Side-chain changes in a minibinder designed against ribosome recycling factor

The target is ribosome recycling factor from unclassified Enterobacteriaceae, possibly a single domain of it: MLENVVTENKKLMLNVYNSFKKKINKIFVGRTSTKILDDILINCYGTNISLNKVSHIILIDFNTIKINLFDISLINIVKNSIIKSNLNLTVYILNNDIIINLPQINEKRRKELIKNVRCESENGRILIRKIRRESNLKIKTMHKNKIISIDIKNKMEEDVQDETDIYIRKINIKLIKKEKELLLI

The starting design is a 67-residue minibinder: RREFIRSLSDYDAEEMFDALAEEYKRIKDQNGKDEADKYIFGVLKEIAGDDDDFTDEDLEAIVKQLR

Computed backbone of the complex, before any changes:
């Protein structure tokens, strides 16, 4: 019911940061991660079900994932869904399990991934600063309309700036972490 | 420490890494490697806050990279 500018600013900035985190976490790093499969939906039993709810997903090698299905009758549906995900994965069936090989990263691909991570980080910082500007405009309008005192305006602007600084630093640290991971492969 | 952390918000990630590396070297030269490791880990921990996306292992890896 009651929403003030500072509370809405925090919510908006958190949403930007969470969206940024999701984009960065999808980028493959040297060790194979089953997280690349988290978004895959299997159309079975009349509905779309997450892959991890119909299978055990096991990392068996640095670039190899094994998927053991609870219901083997789904094996072709699951295989086709993974292929359709367009993740540049090698998928085949071995002993009623689905085997996924991830491509090796060469120097050109690594540089492309680093560029993409940097681009997403810059977009994230731009959005955080845009939210700050919009929040500060609302605060200034509230003071101009005599809804808040000058002391409250200054405190609210300080709170918006503090929140901005938190997410800028978090985005930067996430980028540093991801670039390090990409350079190690 | 708080003043150093506040200054980091003006930087992009490369500038922030360089600033952390410079501060690491300053503390190492004054107080030794163990104190520099502890100080920078504390800085990174404060920046990460309660975000569970950053484990202590992740932060230690960044400290190691600054050496």
């Amino acid at each position: 019911m009651l929403e003030n500018v500072v509370t809405e600013n925090k919510k908006l900035m958190l949403n930007v940061y969470n969206s940024f985190k999701k984009k960065i976490n999808k980028i493959f790093v040297g060790r194979t991660s089953t997280k690349i499969l988290d978004d895959i939906l299997i159309n079975c039993y009349g509905t779309n079900i997450s892959l991890n709810k119909v299978s055990h997903i096991i990392l068996i090698d640095f670039n190899t994932i094994k998927i053991n299905l609870f219901d083997i009758s789904l094996i072709n549906i699951v295989k086709n869904s993974i292929i359709k995900s367009n993740l540049n994965l090698t998928v085949y069936i071995l002993n009623n399990d689905i085997i996924i090989n991830l491509p090796q990263i060469n120097e050109k691909r690594r540089k492309e991934l680093i560029k993409n991570v940097r681009c997403e980080s810059e977009n994230g910082r731009i959005l955080i600063r845009k939210i700050r500007r919009e929040s500060n405009l609302k605060i200034k309008t509230m003071h101009k309309n005599k809804i808040i005192s000058i002391d409250i305006k200054n405190k609210m602007e300080e709170d918006v700036q503090d929140e901005t600084d938190i997410y800028i630093r978090k985005i930067n640290i996430k980028l540093i972490k991801k670039e390090k991971e990409l350079l190690l492969i | 420490r708080r003043e150093f952390i506040r200054s980091l918000s003006d930087y992009d990630a490369e500038e922030m890494f360089d600033a952390l590396a410079e501060e690491y070297k300053r503390i190492k030269d004054q107080n030794g490697k163990d104190e520099a490791d502890k100080y920078i880990f504390g800085v990174l921990k404060e920046i990460a806050g309660d975000d569970d996306d950053f484990t202590d292992e992740d932060l230690e890896a960044i400290v190691k990279q600054l050496r």

All structures and effects on binding described here are computed rather than measured, and they may be mistaken.

The first candidate changes the binder's alanine 13 to leucine and phenylalanine 54 to methionine, and it comes out behind the starting design in the prediction. Ala13, in the second helix, originally rests against the target's Asn172 and Leu175, while the loop residue Phe54 lies on Ile173, Lys174 and Lys177. The candidate cannot be placed reliably, so crowding at 13 and loss of the ring at 54 are only possible explanations.

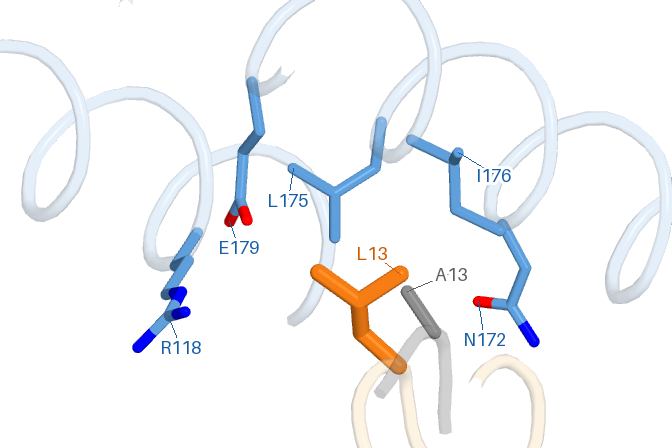
Alanine 13 to leucine near the target's Asn172, Leu175 and Ile176, with the old side chain gray, the new one orange and target residues blue. Here and below, any dashes link polar atoms that lie close in one sampled model; the text counts only contacts that most of the models share.

Changing isoleucine 5 to phenylalanine and leucine 8 to tyrosine brings a large predicted loss. Both sit in the first helix, where Ile5 leans on the target's Arg169 and Leu8 grazes Arg169 and Asn172. No dependable arrangement emerges, perhaps because two aromatic rings demand more room than this helix has.

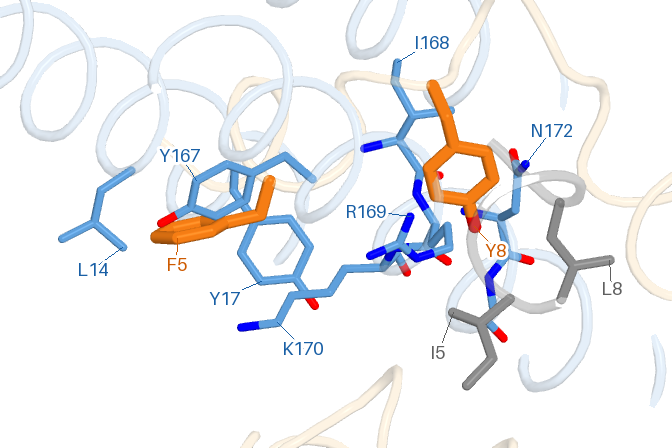
Isoleucine 5 to phenylalanine and leucine 8 to tyrosine, overlaid on the earlier pose near the target's Arg169 and Asn172.

With leucine 20 changed to alanine and aspartate 53 to asparagine, predicted affinity is much lower. The loop residue Asp53 lies against the target's Lys21, forms a salt bridge with Lys174 and hydrogen-bonds through its backbone to Lys177. A neutral amide cannot supply that salt bridge. Leu20, in the second helix, has no lasting target contact but may support the fold. The modelled complex is too uncertain to separate these effects.

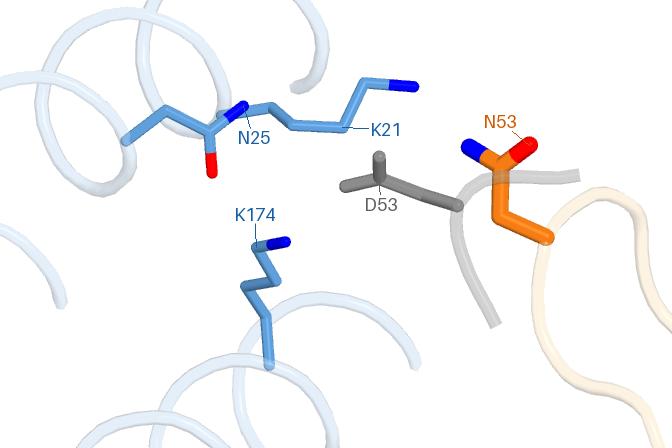
Aspartate 53 to asparagine beside the target's Lys21, Asn25 and Lys174.

The next candidate changes arginine 6 to isoleucine, leucine 44 to phenylalanine, phenylalanine 54 to glycine and glutamine 65 to histidine. It underperforms badly in silico. In the starting design, Arg6 in the first helix and Leu44 in the third only brush the target's Arg169 and Ile173, respectively, and Gln65 in the fourth rests on Lys180. Glycine removes the whole ring that covers Ile173, a plausible cost, though the binding geometry is unresolved and any of the changes could contribute.

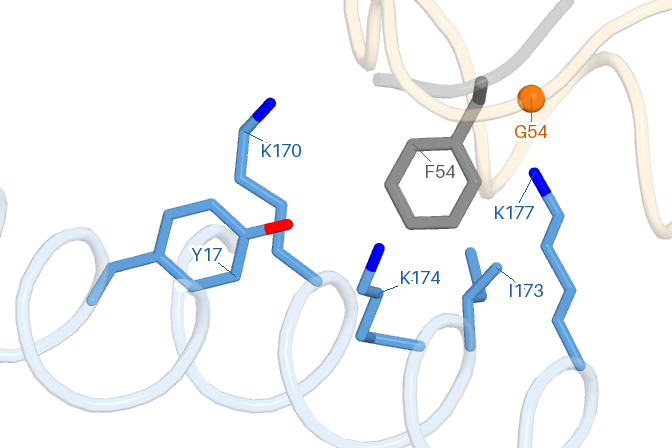
Phenylalanine 54 to glycine, with the target's Ile173, Lys174 and Lys177.

Serine 9 to glycine and aspartate 12 to serine, both in the loop after the first helix, leave predicted affinity about level. Gly9 gives up the serine's hydrogen bond to the target's Asp165 and its packing on Asp165 and Arg169, and position 12 stays peripheral. Meanwhile the binder's Asp10 gains a salt bridge with Arg129 and its Met16 settles against Arg169, which may offset the loss. The starting design remains the current lead.

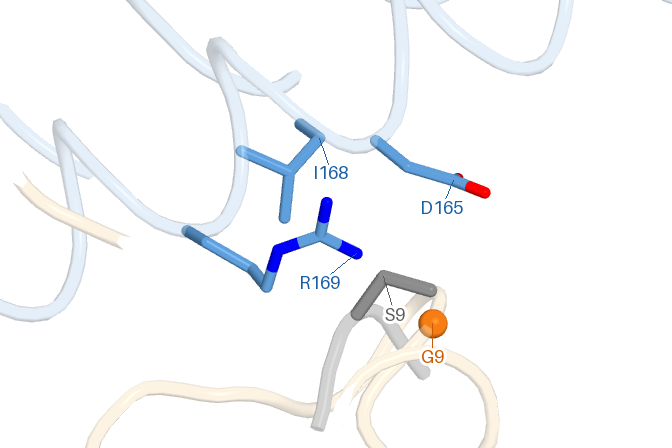
Serine 9 to glycine near the target's Asp165, Ile168 and Arg169.

A candidate changing leucine 8 to methionine and leucine 20 to glutamate falls far behind in the prediction. Neither leucine engages the target closely, and the candidate has no well-defined placement, so contacts do not explain the result. If Leu20 faces the binder's core, a charge there would be expected to unsettle the fold.

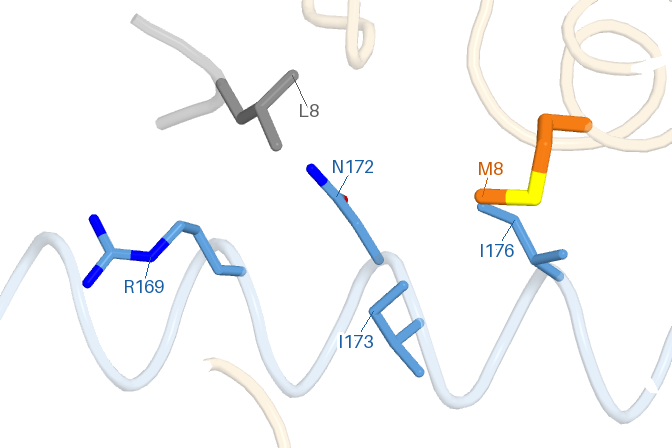
Leucine 8 to methionine, superimposed on the earlier pose near the target's Arg169, Asn172 and Ile173.

Isoleucine 5 to valine, leucine 8 to phenylalanine, alanine 13 to methionine and aspartate 58 to phenylalanine together give a steep predicted loss. Asp58, in the fourth helix, forms a salt bridge with the target's Lys177, although it also lies near the like-charged Glu181. Phenylalanine can make neither interaction, and positions 8 and 13 also grow. Without a trustworthy model of the complex, no one change can be blamed.

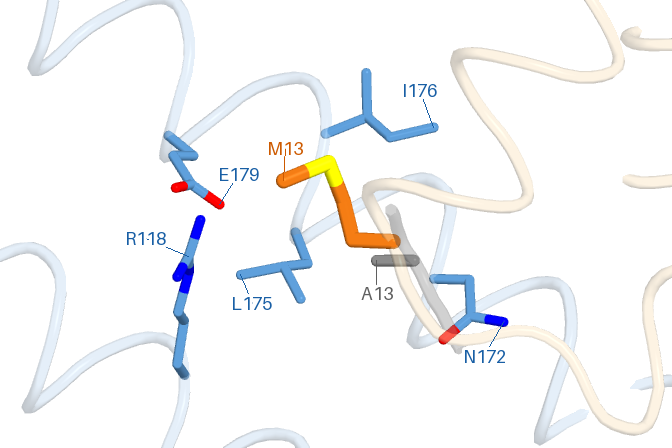
Alanine 13 to methionine beside the target's Asn172, Leu175 and Ile176.

When leucine 8 changes to lysine and serine 9 to glycine, predicted affinity is far lower. The prediction settles on no reliable orientation. Because Gly9 is tolerated in an earlier candidate, suspicion falls on Lys8, which replaces a hydrophobic side chain with a positive one near the target's Arg169.

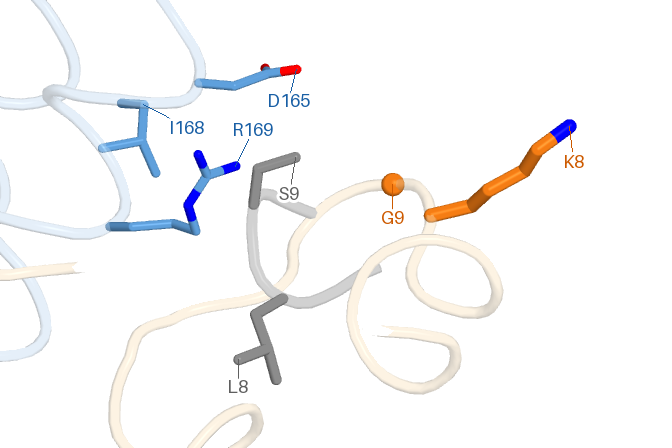
Leucine 8 to lysine and serine 9 to glycine, laid over the earlier pose by the target's Asp165, Ile168 and Arg169.

Pairing serine 9 to glycine with glutamine 65 to leucine yields a predicted gain, and this candidate becomes the current lead. Gly9 again forgoes the hydrogen bond to the target's Asp165, but the backbone of the binder's Ile5 now bonds to Arg169, and Asp10 makes both a backbone hydrogen bond and a salt bridge with Arg129. Glycine's flexibility may let the loop fit more closely. Leu65 keeps the contact with Lys180, whose hydrocarbon stem plausibly suits a nonpolar partner. Neither change is tested alone.

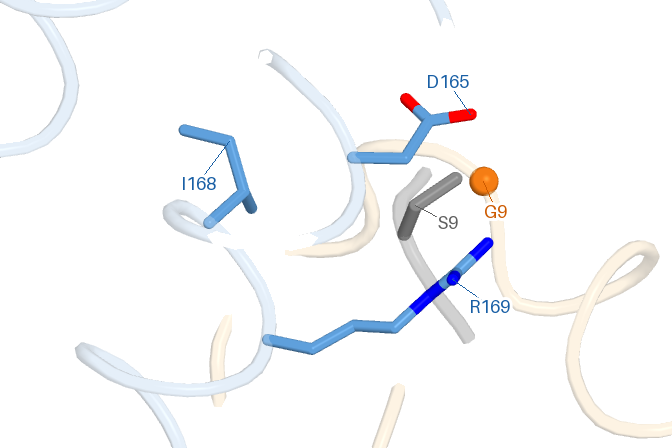
Serine 9 to glycine, shown with the target's Asp165, Ile168 and Arg169.

Changing leucine 44 to glutamate and phenylalanine 54 to leucine puts the candidate far behind the current lead in the prediction. In the lead, Phe54 covers the target's Ile173 and Lys174, while Leu44 barely reaches Ile173. The new geometry is uncertain. Leucine at 54 is still hydrophobic, so the likelier problem is a carboxylate at 44, in what is probably a nonpolar environment.

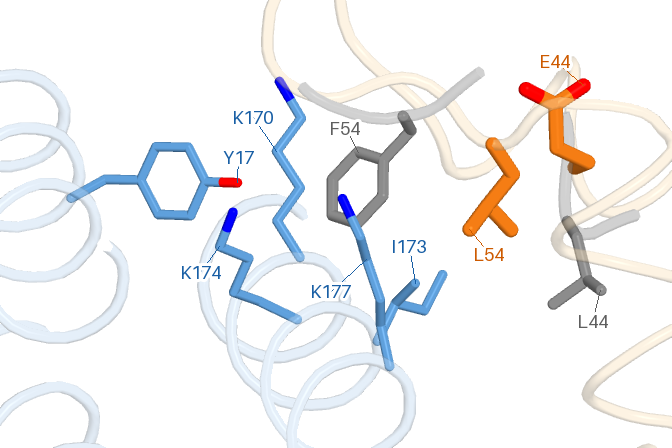
Leucine 44 to glutamate and phenylalanine 54 to leucine, overlaid on the earlier pose near the target's Ile173, Lys174 and Lys177.

With tyrosine 11 changed to methionine and alanine 61 to glycine, the candidate outperforms the current lead in silico and replaces it. The loop residue at 11 hydrogen-bonds to the target's Asn172 through its backbone both before and after, so that bond does not need the ring. In the fourth helix, Gly61 scarcely reaches Lys180, on which the alanine rests. These contacts do not account for the improvement.

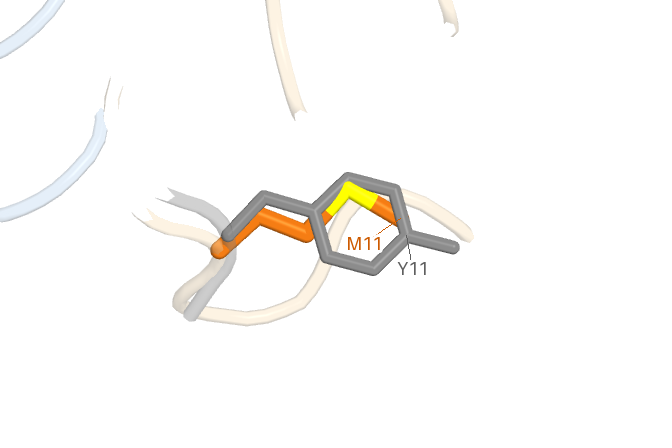
Tyrosine 11 to methionine, with no target residue near enough to be drawn.

Aspartate 12 to glycine and alanine 13 to proline raise predicted affinity, and both are carried forward. By this stage Asp12 forms salt bridges with the target's Arg125 and Arg129 but lies near the like-charged Glu122. Glycine sheds both attraction and repulsion and only skims Asn172. Pro13 loses the alanine's backbone hydrogen bond to Asn172, yet keeps the packing on Asn172 and Leu175 and extends it to Arg125. A flexible glycine followed by a rigid proline may suit the turn into the second helix.

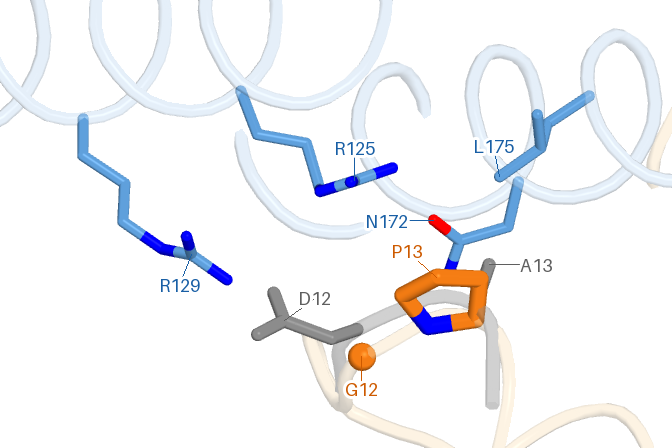
Aspartate 12 to glycine and alanine 13 to proline, with the target's Arg125, Arg129, Asn172 and Leu175.

Changing isoleucine 5 to tryptophan and leucine 8 to glutamine produces a large predicted loss. Trp5 retains the packing and backbone bond to the target's Arg169, and Gln8, like the leucine, hardly meets it. The differences appear in the adjoining loop, where the binder's Gly9 and Asp10 lose backbone bonds to Arg169 and Arg129, respectively. Asp10 gains a salt bridge with Arg129 and escapes the like charge of Asp165, apparently without compensating. Altered packing in the first helix may displace the loop.

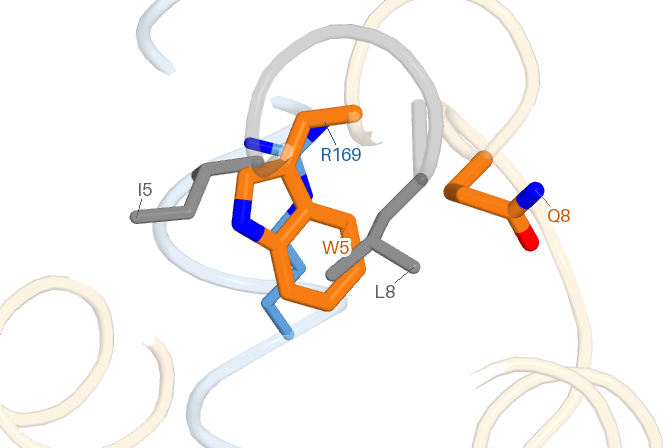
Isoleucine 5 to tryptophan and leucine 8 to glutamine beside the target's Arg169.

Predicted affinity is lower when methionine 11 changes to phenylalanine and proline 13 to alanine. Phe11 preserves the backbone bond to the target's Asn172. Ala13 recovers its own bond to Asn172 but no longer packs against Arg125, and the binder's Asp10 stops resting on Asp165. The proline's packing may be worth more than the hydrogen bond, although the ring at 11 could also matter.

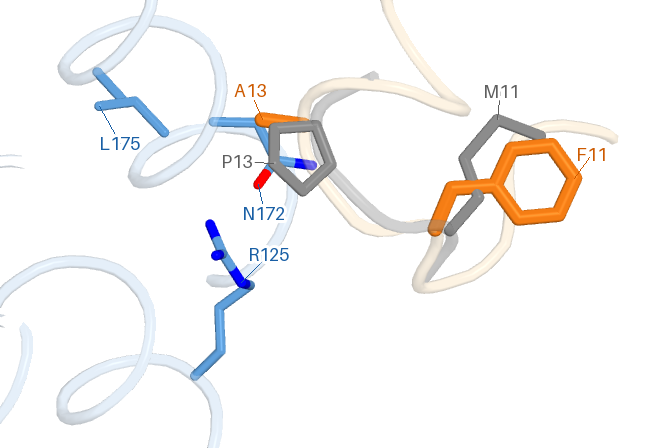
Methionine 11 to phenylalanine and proline 13 to alanine, with the target's Arg125, Asn172 and Leu175.

Proline 13 to alanine, combined with threonine 55 to serine, comes out behind in the prediction. Ala13 again trades packing on the target's Arg125 for a bond to Asn172, while the binder's Gly9 loses its backbone bond to Arg169 and Asp10 its packing on Asp165. Loop position 55 makes no steady target contact with either side chain, which strengthens the inference that proline helps hold residues 9 to 13 in place.

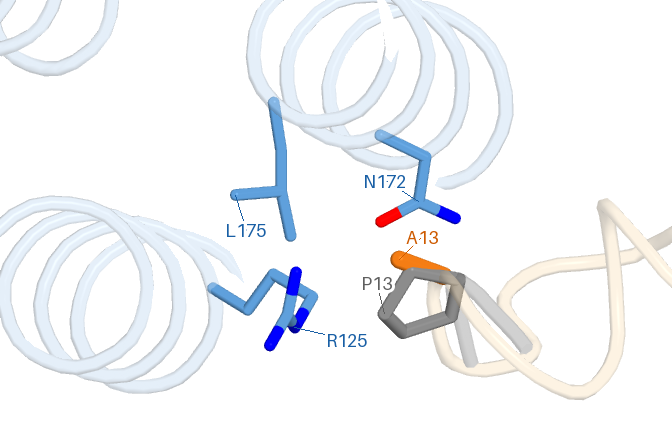
Proline 13 to alanine near the target's Arg125, Asn172 and Leu175.

Another candidate changes arginine 1 to proline, arginine 2 to serine, isoleucine 5 to valine and leucine 66 to phenylalanine. It comes out ahead in the prediction and becomes the current lead. Val5 keeps the isoleucine's packing and backbone bond to the target's Arg169, and the other positions, near the ends of the chain, make no persistent target contact. Removing two arginines might ease repulsion from this basic surface, but the contacts themselves offer no explanation.

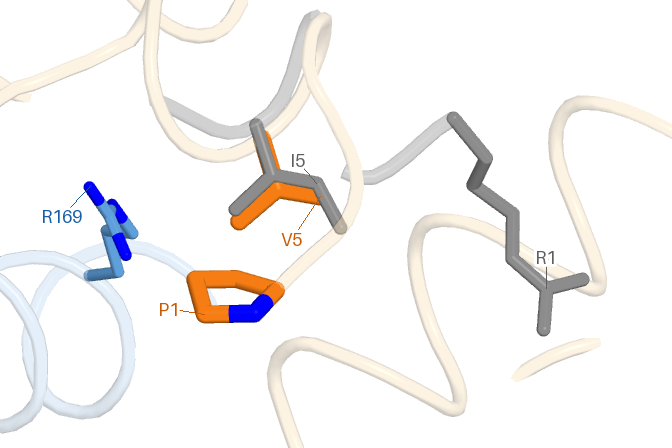
Arginine 1 to proline and isoleucine 5 to valine, with the target's Arg169.

Proline 13 to alanine with asparagine 31 to glutamine underperforms severely in silico. Asn31, in the second helix, has no regular contact with the target, whereas Pro13 sits against Arg125, Asn172 and Leu175. The result agrees with the other reversions to alanine, but with no credible placement of this candidate, its greater size is unexplained.

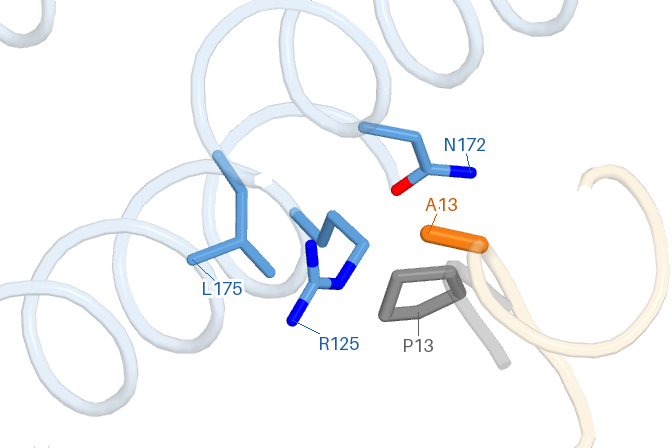
Proline 13 to alanine, superimposed on the earlier pose by the target's Arg125, Asn172 and Leu175.

Aspartate 51 to serine and phenylalanine 54 to leucine leave predicted affinity essentially unchanged, so the current lead stands. In this loop, Ser51 gives up a hydrogen bond to the target's Tyr17 and a salt bridge with Lys21, and only grazes Lys170. Leu54 still covers Ile173 and Lys177 but not Lys174, and the binder's Asp53 loses its backbone bond to Lys177. These contacts seem dispensable here, and the tolerance of Leu54 further implicates Glu44 in the earlier loss.

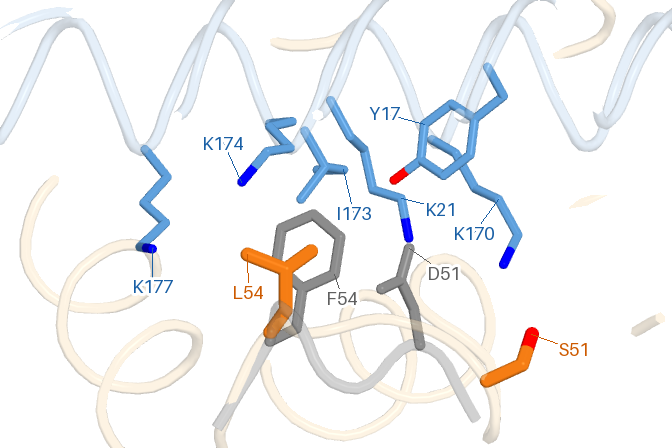
Aspartate 51 to serine and phenylalanine 54 to leucine, with the target's Tyr17, Lys21, Ile173 and Lys177.

The best design overall therefore carries Pro1, Ser2, Val5, Gly9, Met11, Gly12, Pro13, Gly61, Leu65 and Phe66. Its predicted affinity is far higher than that of the starting design, and its interface is modelled with confidence.

Its sequence is: PSEFVRSLGDMGPEEMFDALAEEYKRIKDQNGKDEADKYIFGVLKEIAGDDDDFTDEDLEGIVKLFR

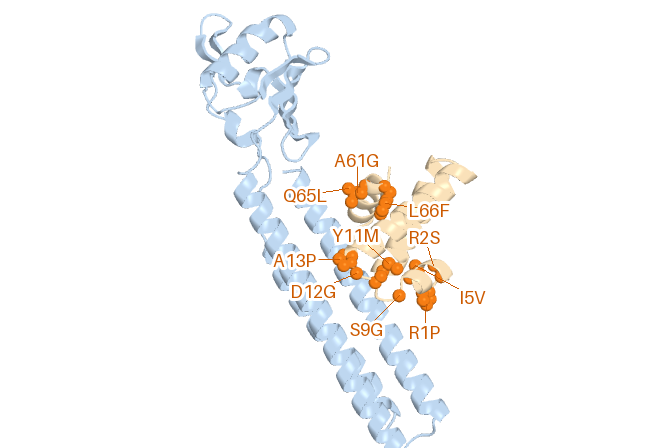
The whole final complex, with the target pale blue, the binder pale orange and side chains that differ from the start as orange spheres.

The predictions favor a binder that lays nonpolar side chains along the target's helix from Arg169 to Lys180. Valine or isoleucine at binder position 5 meets Arg169, Met16 and Ile47 cover Arg169 and Ile173, Phe17 and Ile62 cover Ile176, and Leu65 rests on Lys180. Phenylalanine at 54 lies over Ile173 and the neighboring lysines, with leucine tolerated in one pairing. Acidic residues meet the surrounding positive charges: Asp10 pairs with the target's Arg132, Asp53 with Lys174 and Asp58 with Lys177, while the pairing of Asp51 with Lys21 appears less necessary. Several of these positions are never varied, so their roles rest on modelled contacts alone.

The favored loop has glycines at binder positions 9 and 12, offers backbone hydrogen bonds to the target's Arg169, Arg129 and Asn172, and leads into a proline at 13 that packs against Arg125, Asn172 and Leu175. Although the evidence comes from combined changes, the predictions argue against aromatic rings at 5, long side chains or a return to alanine at 13, glycine at 54, and removing the charge at 53 or 58. They also favor keeping the binder's Leu8, Leu20 and Leu44, which have little or no target contact, since every candidate that replaces one of them suffers a large predicted loss.